An antibody Fv against a bdelloid NHL repeat-containing protein

The starting design is an antibody Fv modelled with loops from both chains resting on its target, an NHL repeat-containing protein from Bdelloidea, possibly a single domain of it.

Target: MKWVEGAKQGIVVAGGQGQGNGLTQLYCPQGVVVDQLGTVYVADQGNDRIMRWPKGATQGSAIVGGNGRGGQSNQLYGPVGLSFDRHGNLYVVDYGNHRVQEFNIDSNA

Starting design: VH: QITLKESGPTLVKPTQTLTLTCTFSGFSLSTDDEAVSWIRQPPGKALEWLASILGVDEKYYNPSLKSRLTVTKDTSKNQVVLTMTNMDPVDTATYYCARPENVYFGYWGQGTLVTVSS VL: DIQMTQSPSSLSTSVGDRVTITCRASQDIRNYLAWYQQKPGKAPKLLIYDATNLQSGVASRFSGSGSGTDFTFTISSLQPEDVATYFCQQFSGGLYTFGQGTKLEIK

Predicted structure:
Amino acid sequence: MKWVEGAKQGIVVAGGQGQGNGLTQLYCPQGVVVDQLGTVYVADQGNDRIMRWPKGATQGSAIVGGNGRGGQSNQLYGPVGLSFDRHGNLYVVDYGNHRVQEFNIDSNA
Amino acid sequence: QITLKESGPTLVKPTQTLTLTCTFSGFSLSTDDEAVSWIRQPPGKALEWLASILGVDEKYYNPSLKSRLTVTKDTSKNQVVLTMTNMDPVDTATYYCARPENVYFGYWGQGTLVTVSS
Amino acid sequence: DIQMTQSPSSLSTSVGDRVTITCRASQDIRNYLAWYQQKPGKAPKLLIYDATNLQSGVASRFSGSGSGTDFTFTISSLQPEDVATYFCQQFSGGLYTFGQGTKLEIK
């Protein structure tokens, strides 16, 4: 179940290099969404980060988190869910901080 | 000073619906950074998490009980309400509300024993 | 569902002894684990969070270790007031599971 949600028909689109905190890895992932460009976003709970894989990318990048577990603006605590709002912004459920955070995916920061 | 207190019936008949209220002080669910959870403990048995509600209107339910549970909040009264349908004697337990610090329960109410018996 | 298997289910030992209790998660939870103490008729008290961190106001004789699936809770020198039931708790994906508990008594 864990990483396989990013794999379809024998093609791995996110993760795929085992469990860990590297840019090709995930740890206890909890949610996956795909935008209209085929970019994959993953709530990588075990690493307290949100990962992004553009279509065809061989490694991902963190769009938020991966800076230690916590409540600061660049940190997450147990992210559990992802969705897009009606304007195309990425909503992240940052469960351990008891909040939803919104990200404009155009910035790709 | 953060406090939580459970209230509601202590005796419920099988098939009835249980409604419990958690009244709390020292924090508010009108903010984005708070949550309240419901946890029960049958006599002599393990704790079982039931539901959580966050100030940002996110709700989570124990999957094994989800069809029977509803959690709601009234932020003006500092209250969270748990509803559990179709009660059965196996649901006899002490019911707690708790405030998680991050994902761990640092603040608990005193608990209320609910007995389900005909 | 992630199951937490706690061992032993009960333990009887002497004041001053070292106590070790374990929890095993059915799936890797990294370090999303807590330990609680519960005395009869009382709500649980949080002792250890994130597997290893001592909660504020908790005596230093309590400690936790482990990550992944295997976790250990230790009381370095048992005191009379430590008679209680101890539970672990995991978090994953917005869901929580508790261990079945270890009842600790003094001989």

Every structure and every verdict on binding here comes from computation, not measurement. Binder residues carry H: for the heavy chain or L: for the light chain, and target residues have no prefix. Numbering runs sequentially along each chain rather than following an antibody scheme.

Both chains converge on target Tyr95, which hydrogen-bonds with H:Ser52 and L:Tyr96 and lies against H:Leu54, H:Tyr60, H:Val103 and L:Phe91. The heavy chain also covers His98 and Val100. The first light-chain loop stretches from Tyr27 to Arg69, where L:Tyr32 makes a network of hydrogen bonds and L:Asp50, from the second loop, adds a salt bridge. Each mutant is built on and compared with the current lead, initially this design.

1. L:Arg30 to Lys ranks higher and becomes the current lead. Like the arginine, the lysine lies against Tyr27 and hydrogen-bonds to the backbone of Gly46. Charge and contacts are preserved, so they do not explain the gain.

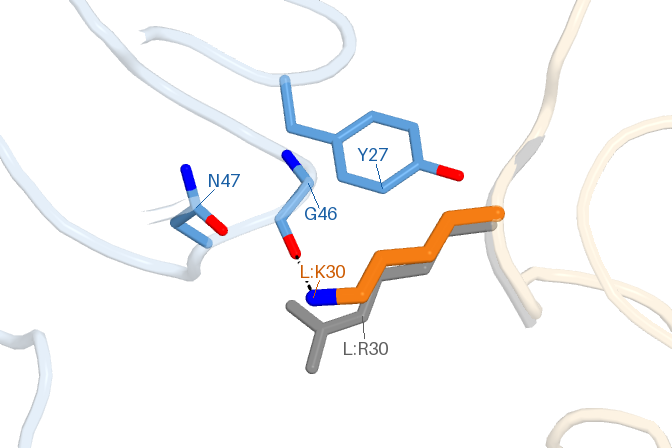
L:Arg30 to Lys, with the old side chain in gray, the new one in orange, and target Tyr27, Gly46 and Asn47 in blue. Here and below, any dashes link polar atoms that lie close in one sampled model; a bond that most other predictions lack is treated as absent in the text.

2. H:Pro100 to Tyr with L:Gly93 to Ile ranks far lower. In the lead, the proline only grazes His98, and the glycine backbone hydrogen-bonds to Gln45. The mutant cannot be placed reliably on the target, so its contacts are unknown. Added bulk at either site may disturb the fit.

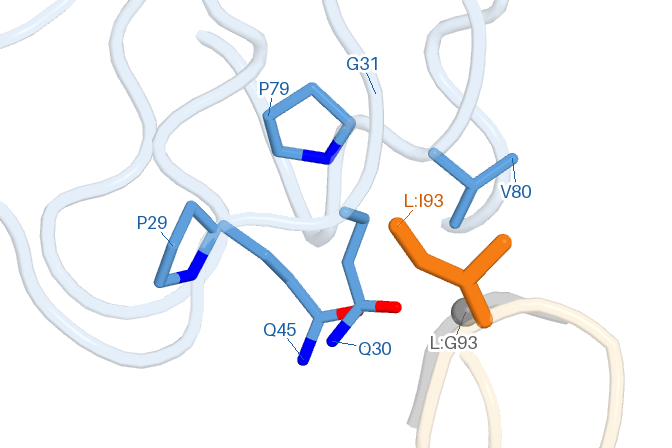
L:Gly93 to Ile, overlaid on the lead's pose near target Gln30, Gln45 and Val80.

3. With H:Val103 to Phe and L:Tyr96 to Leu, predicted binding is sharply reduced. Both original residues touch Tyr95, and the mutant yields no trustworthy complex. Leucine cannot supply the tyrosine's hydrogen bond, and phenylalanine may crowd the site, but their effects cannot be separated.

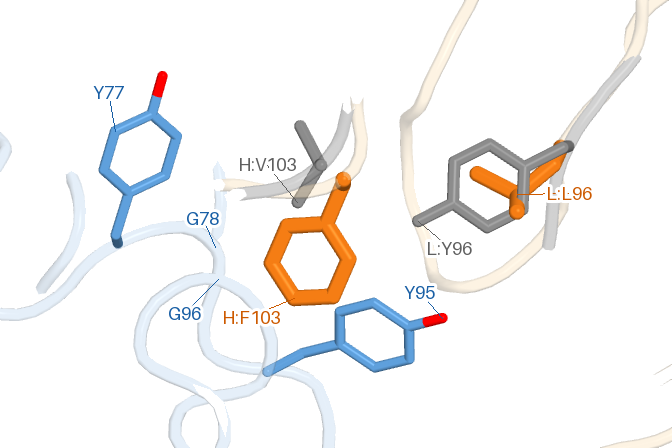
H:Val103 to Phe and L:Tyr96 to Leu, overlaid on the lead's pose near target Tyr77 and Tyr95.

4. L:Ile29 to Leu with L:Gly93 to Leu ranks lower. Either residue at L:29 only brushes Cys28. At L:93, the backbone hydrogen bond to Gln45 gives way to contact with Gln30, which loses its bond to L:Ser92. L:Asp28 also loses its bond to Gln19, while L:Lys30 gains one to Asn47. A plausible reading is that a greasy side chain at L:93 disrupts this polar patch.

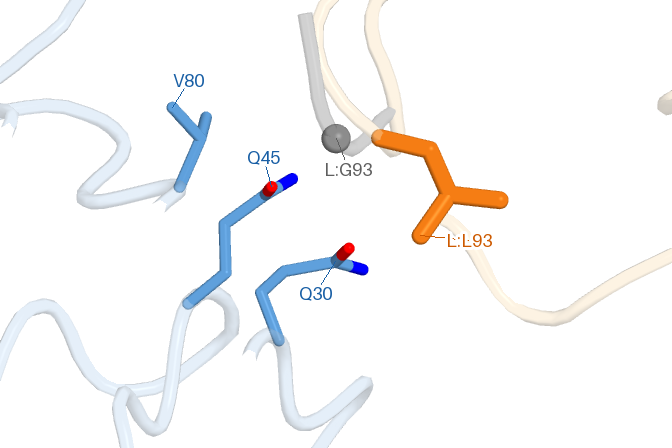
L:Gly93 to Leu beside target Gln30, Gln45 and Val80.

5. H:Leu54 to Ile with L:Asn31 to Asp improves predicted binding, and both are carried forward. The aspartate turns a hydrogen bond with Arg69 into a salt bridge. The isoleucine keeps contact with Tyr95 and His98, while His98 exchanges its bond to the H:Asp33 backbone for a backbone-to-backbone bond with H:Gly55. Charge pairing is an attractive explanation, though either substitution could contribute.

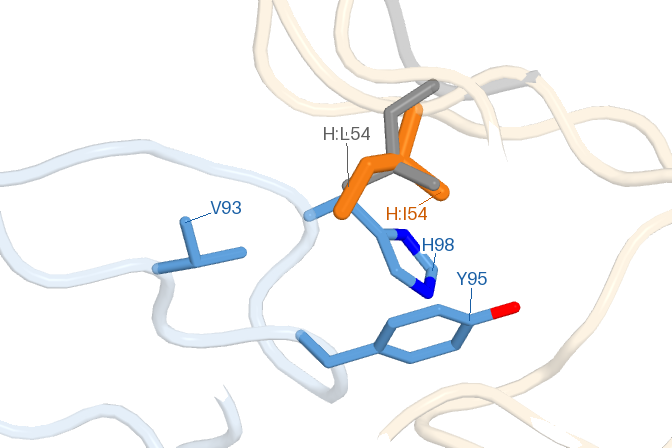
H:Leu54 to Ile beside target Val93, Tyr95 and His98.

6. L:Ile29 to Met leaves predicted binding essentially unchanged and is not kept. Both side chains scarcely reach Cys28, which suggests that this position contributes little directly.

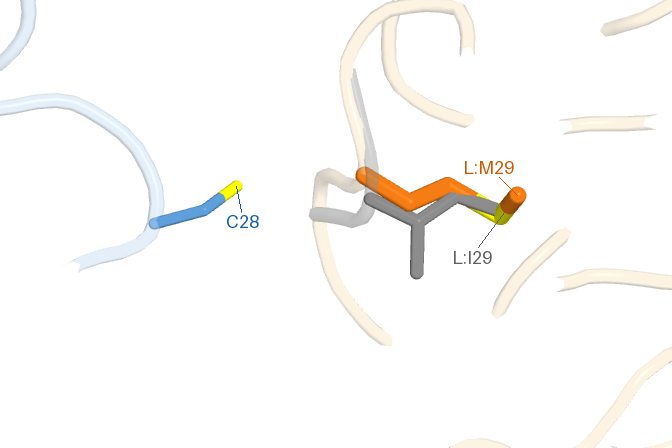
L:Ile29 to Met near target Cys28.

7. H:Tyr60 to Leu reduces predicted binding. The tyrosine spans Val80 and Tyr95, whereas leucine reaches only Tyr95. The broad ring probably covers this surface better, and a new hydrogen bond from H:Glu58 to target Tyr91 does not make up the difference.

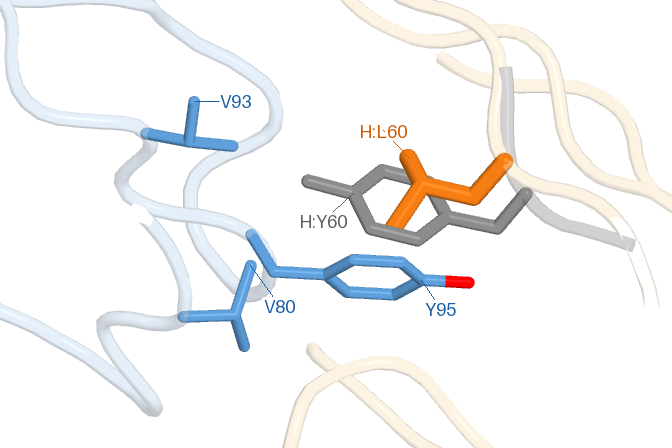
H:Tyr60 to Leu with target Val80, Val93 and Tyr95.

8. The mutant combining H:Pro100 to Leu and H:Tyr104 to Trp ranks higher and takes over as the current lead. Where proline only skimmed His98, leucine rests against Tyr95, and the H:Asp33 backbone regains its bond to His98. Tryptophan, like the tyrosine before it, hardly meets Tyr77. Fuller burial of Tyr95 may explain the gain, but neither substitution is tested alone.

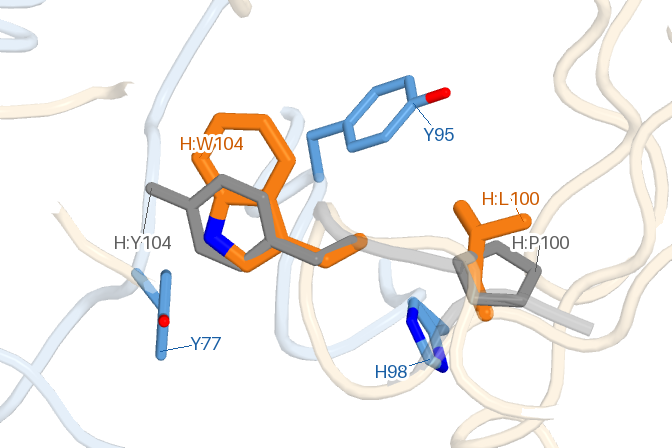
H:Pro100 to Leu and H:Tyr104 to Trp with target Tyr77, Tyr95 and His98.

9. L:Tyr32 to Phe ranks about level, so the lead keeps tyrosine. Removing the hydroxyl costs the hydrogen bonds to Asp48, Arg69 and the Gly78 backbone, along with contact with Tyr77. The ring still lies against Gln45, Arg69 and Gly78 and seems to be the important part. Interface hydrogen bonds can add little when they merely replace bonds to water.

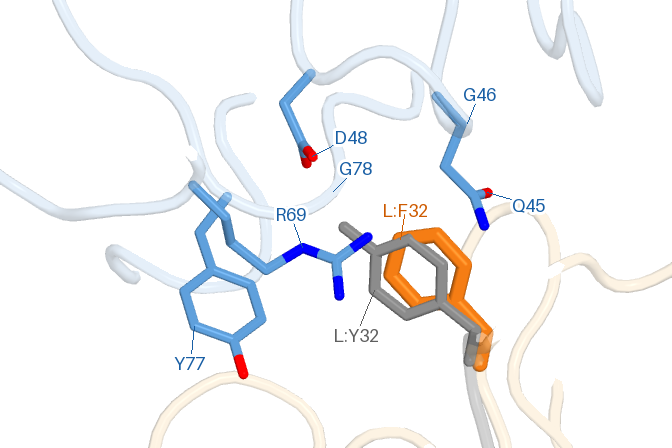
L:Tyr32 to Phe among target Gln45, Asp48, Arg69, Tyr77 and Gly78.

10. After H:Glu58 to Leu, predicted binding is about the same, and the lead stands. Leucine retains contact with Val100 and adds Val93, a reasonable match of nonpolar groups. However, the backbone bond between H:Gly55 and His98 disappears, so gain and loss may cancel.

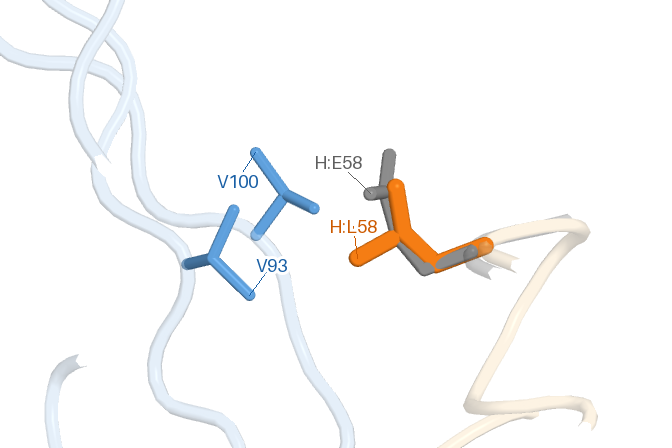
H:Glu58 to Leu beside target Val93 and Val100.

11. H:Ile54 to Val with L:Tyr32 to Glu ranks far below the lead. No dependable placement emerges, so any explanation rests on the old contacts. Valine offers less surface to Tyr95 and His98. Glutamate removes the ring lying against Gln45, Arg69 and Gly78, and although it might pair with Arg69, it would also bring negative charge near Asp48. Either substitution could be responsible.

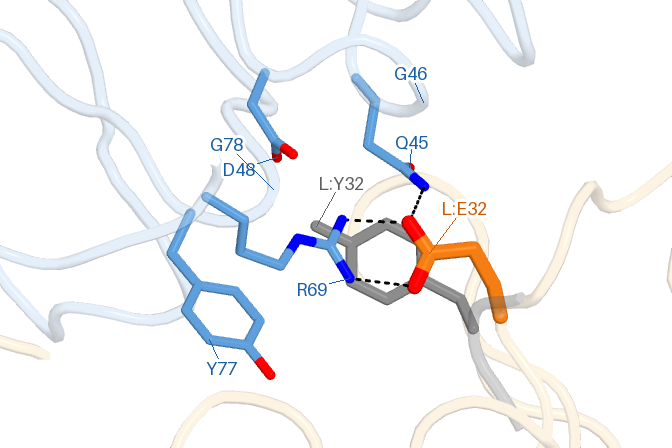
L:Tyr32 to Glu with target Gln45, Asp48, Arg69 and Gly78.

12. H:Asp32 to Thr with L:Tyr32 to Phe makes no appreciable difference to the ranking, and neither is adopted. The aspartate has only glancing contact with Asn97, His98 and Arg99, and threonine has no lasting contact. Phenylalanine again keeps most ring contacts without the hydrogen bonds, while L:Asp50 sits less closely against Arg69. This supports the view that the hydroxyl is dispensable.

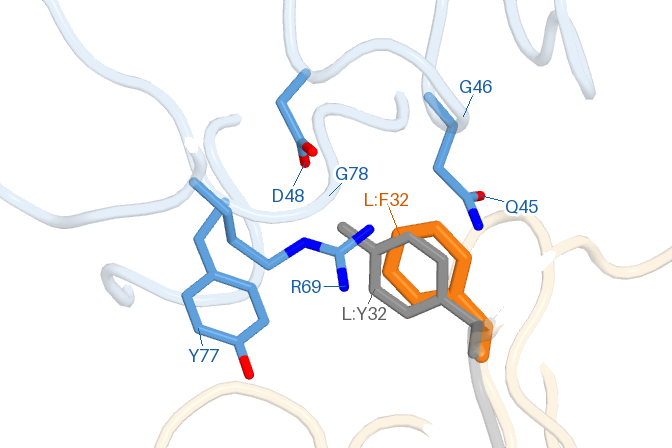
L:Tyr32 to Phe beside target Gln45, Asp48, Arg69 and Tyr77.

13. H:Ser52 to Arg with L:Gly94 to Lys greatly reduces predicted binding. Originally the serine hydrogen-bonds to Tyr95, and the glycine lies at the fringe of Val80 and Tyr95. Both new residues touch and hydrogen-bond to Tyr95, and H:Trp104 gains a bond to Tyr77. Yet H:Ile54 loses Tyr95, H:Gly55 loses His98, and H:Glu58 loses Val100. The long, charged side chains may win their contacts by displacing the second heavy-chain loop.

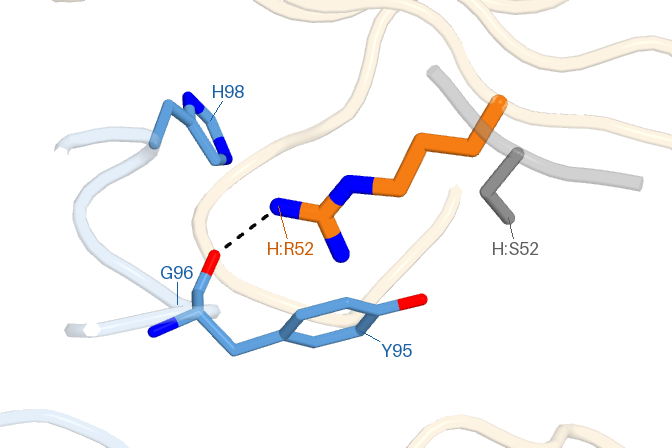
H:Ser52 to Arg beside target Tyr95, Gly96 and His98.

14. Combining H:Ile54 to Leu with L:Asp31 to Gly gives a mutant that ranks much lower. Leucine still meets Tyr95 and His98, though the neighboring H:Gly55 bond is lost. Glycine gives up the salt bridge to Arg69, which gains a hydrogen bond from the L:Lys30 backbone. The missing charge pair seems the likelier cause, but it is not isolated.

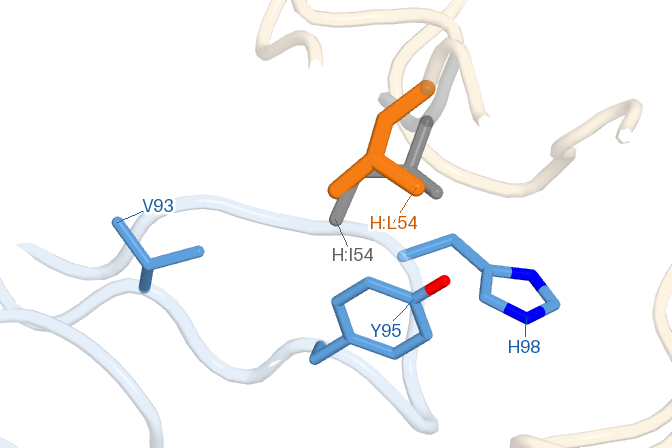
H:Ile54 to Leu with target Val93, Tyr95 and His98.

15. L:Gln27 to Leu ranks alongside the lead and is not retained. Glutamine just reaches Met1, and leucine makes no persistent contact, as fits a position on the rim of the interface.

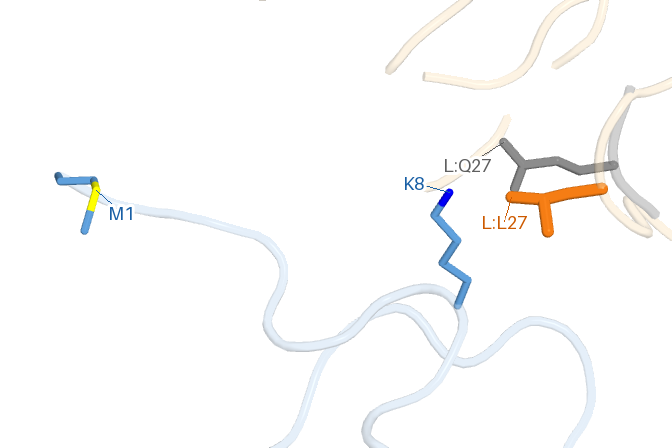
L:Gln27 to Leu with target Met1 and Lys8.

16. With H:Ile54 to Leu and H:Gly55 to Leu, predicted binding holds steady, and the lead stays. H:Leu54 keeps Tyr95 but not His98, and H:Leu55 trades the backbone bond to His98 for contact with Val100. New contacts elsewhere, including H:Glu58 with Val93, may help compensate. Leucine can evidently be tolerated at H:54, which points further toward L:Asp31 as the key loss in mutant 14.

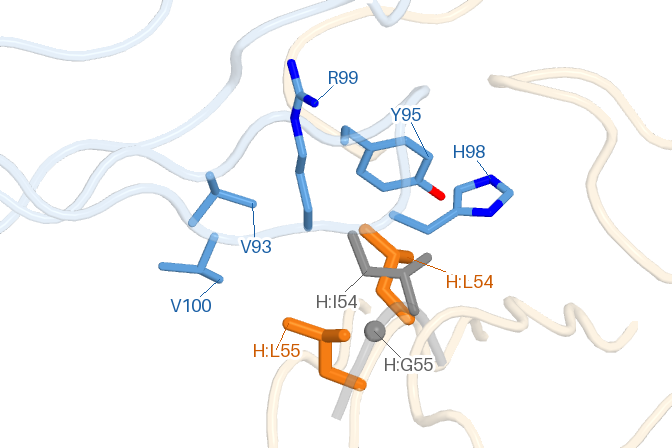
H:Ile54 to Leu and H:Gly55 to Leu near target Tyr95, His98 and Val100.

17. H:Glu34 to His leaves the ranking about where it was and is not carried forward. Glutamate only grazes His98, and histidine finds no stable partner, so little appears to depend on this side chain.

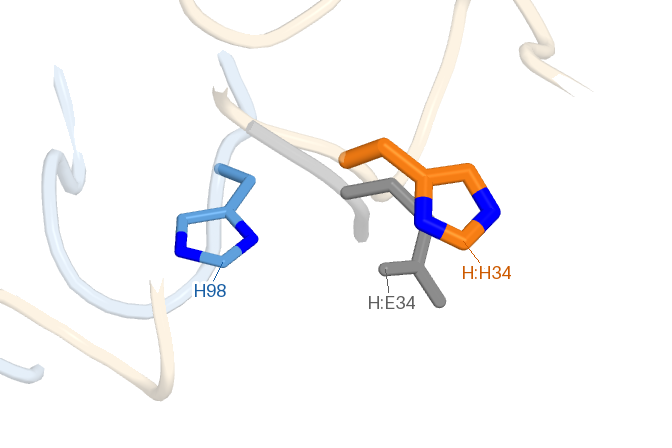
H:Glu34 to His near target His98.

The best design overall is mutant 8, which carries L:Arg30 to Lys, L:Asn31 to Asp, H:Leu54 to Ile, H:Pro100 to Leu and H:Tyr104 to Trp. It ranks far higher than the start, and its interface is predicted with confidence.

Final design: VH: QITLKESGPTLVKPTQTLTLTCTFSGFSLSTDDEAVSWIRQPPGKALEWLASIIGVDEKYYNPSLKSRLTVTKDTSKNQVVLTMTNMDPVDTATYYCARLENVWFGYWGQGTLVTVSS VL: DIQMTQSPSSLSTSVGDRVTITCRASQDIKDYLAWYQQKPGKAPKLLIYDATNLQSGVASRFSGSGSGTDFTFTISSLQPEDVATYFCQQFSGGLYTFGQGTKLEIK

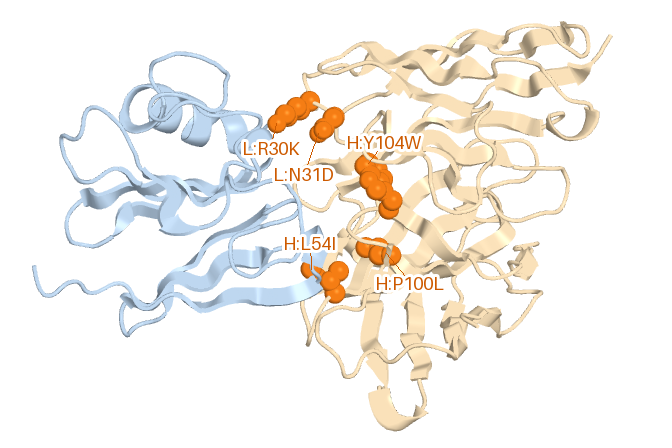
The final complex, with the target in pale blue, the binder in pale orange, and side chains that differ from the start as orange spheres.

The predictions favor a binder that surrounds target Tyr95 with closely fitting, uncharged side chains: aliphatic residues at H:54, H:100 and H:103, aromatic rings at H:60, L:91 and L:96, and a small hydrogen-bonding residue at H:52. Next to this cluster, backbone hydrogen bonds hold His98. Around Arg69 they favor acidic residues at L:31 and L:50 and a ring at L:32, either Tyr or Phe. Beside Tyr27, Lys is preferred to Arg at L:30. The peripheral positions L:27, L:29, H:32, H:34 and H:58 tolerate the substitutions tried, without benefit.

The predictions argue against replacing the H:60 ring with leucine. Less certainly, because the evidence comes from paired substitutions, they also disfavor enlarging the glycines at L:93 and L:94, adding bulk at H:52 or H:103, placing tyrosine at H:100 or valine at H:54, removing the ring at L:32 or L:96, and giving up the charge at L:31.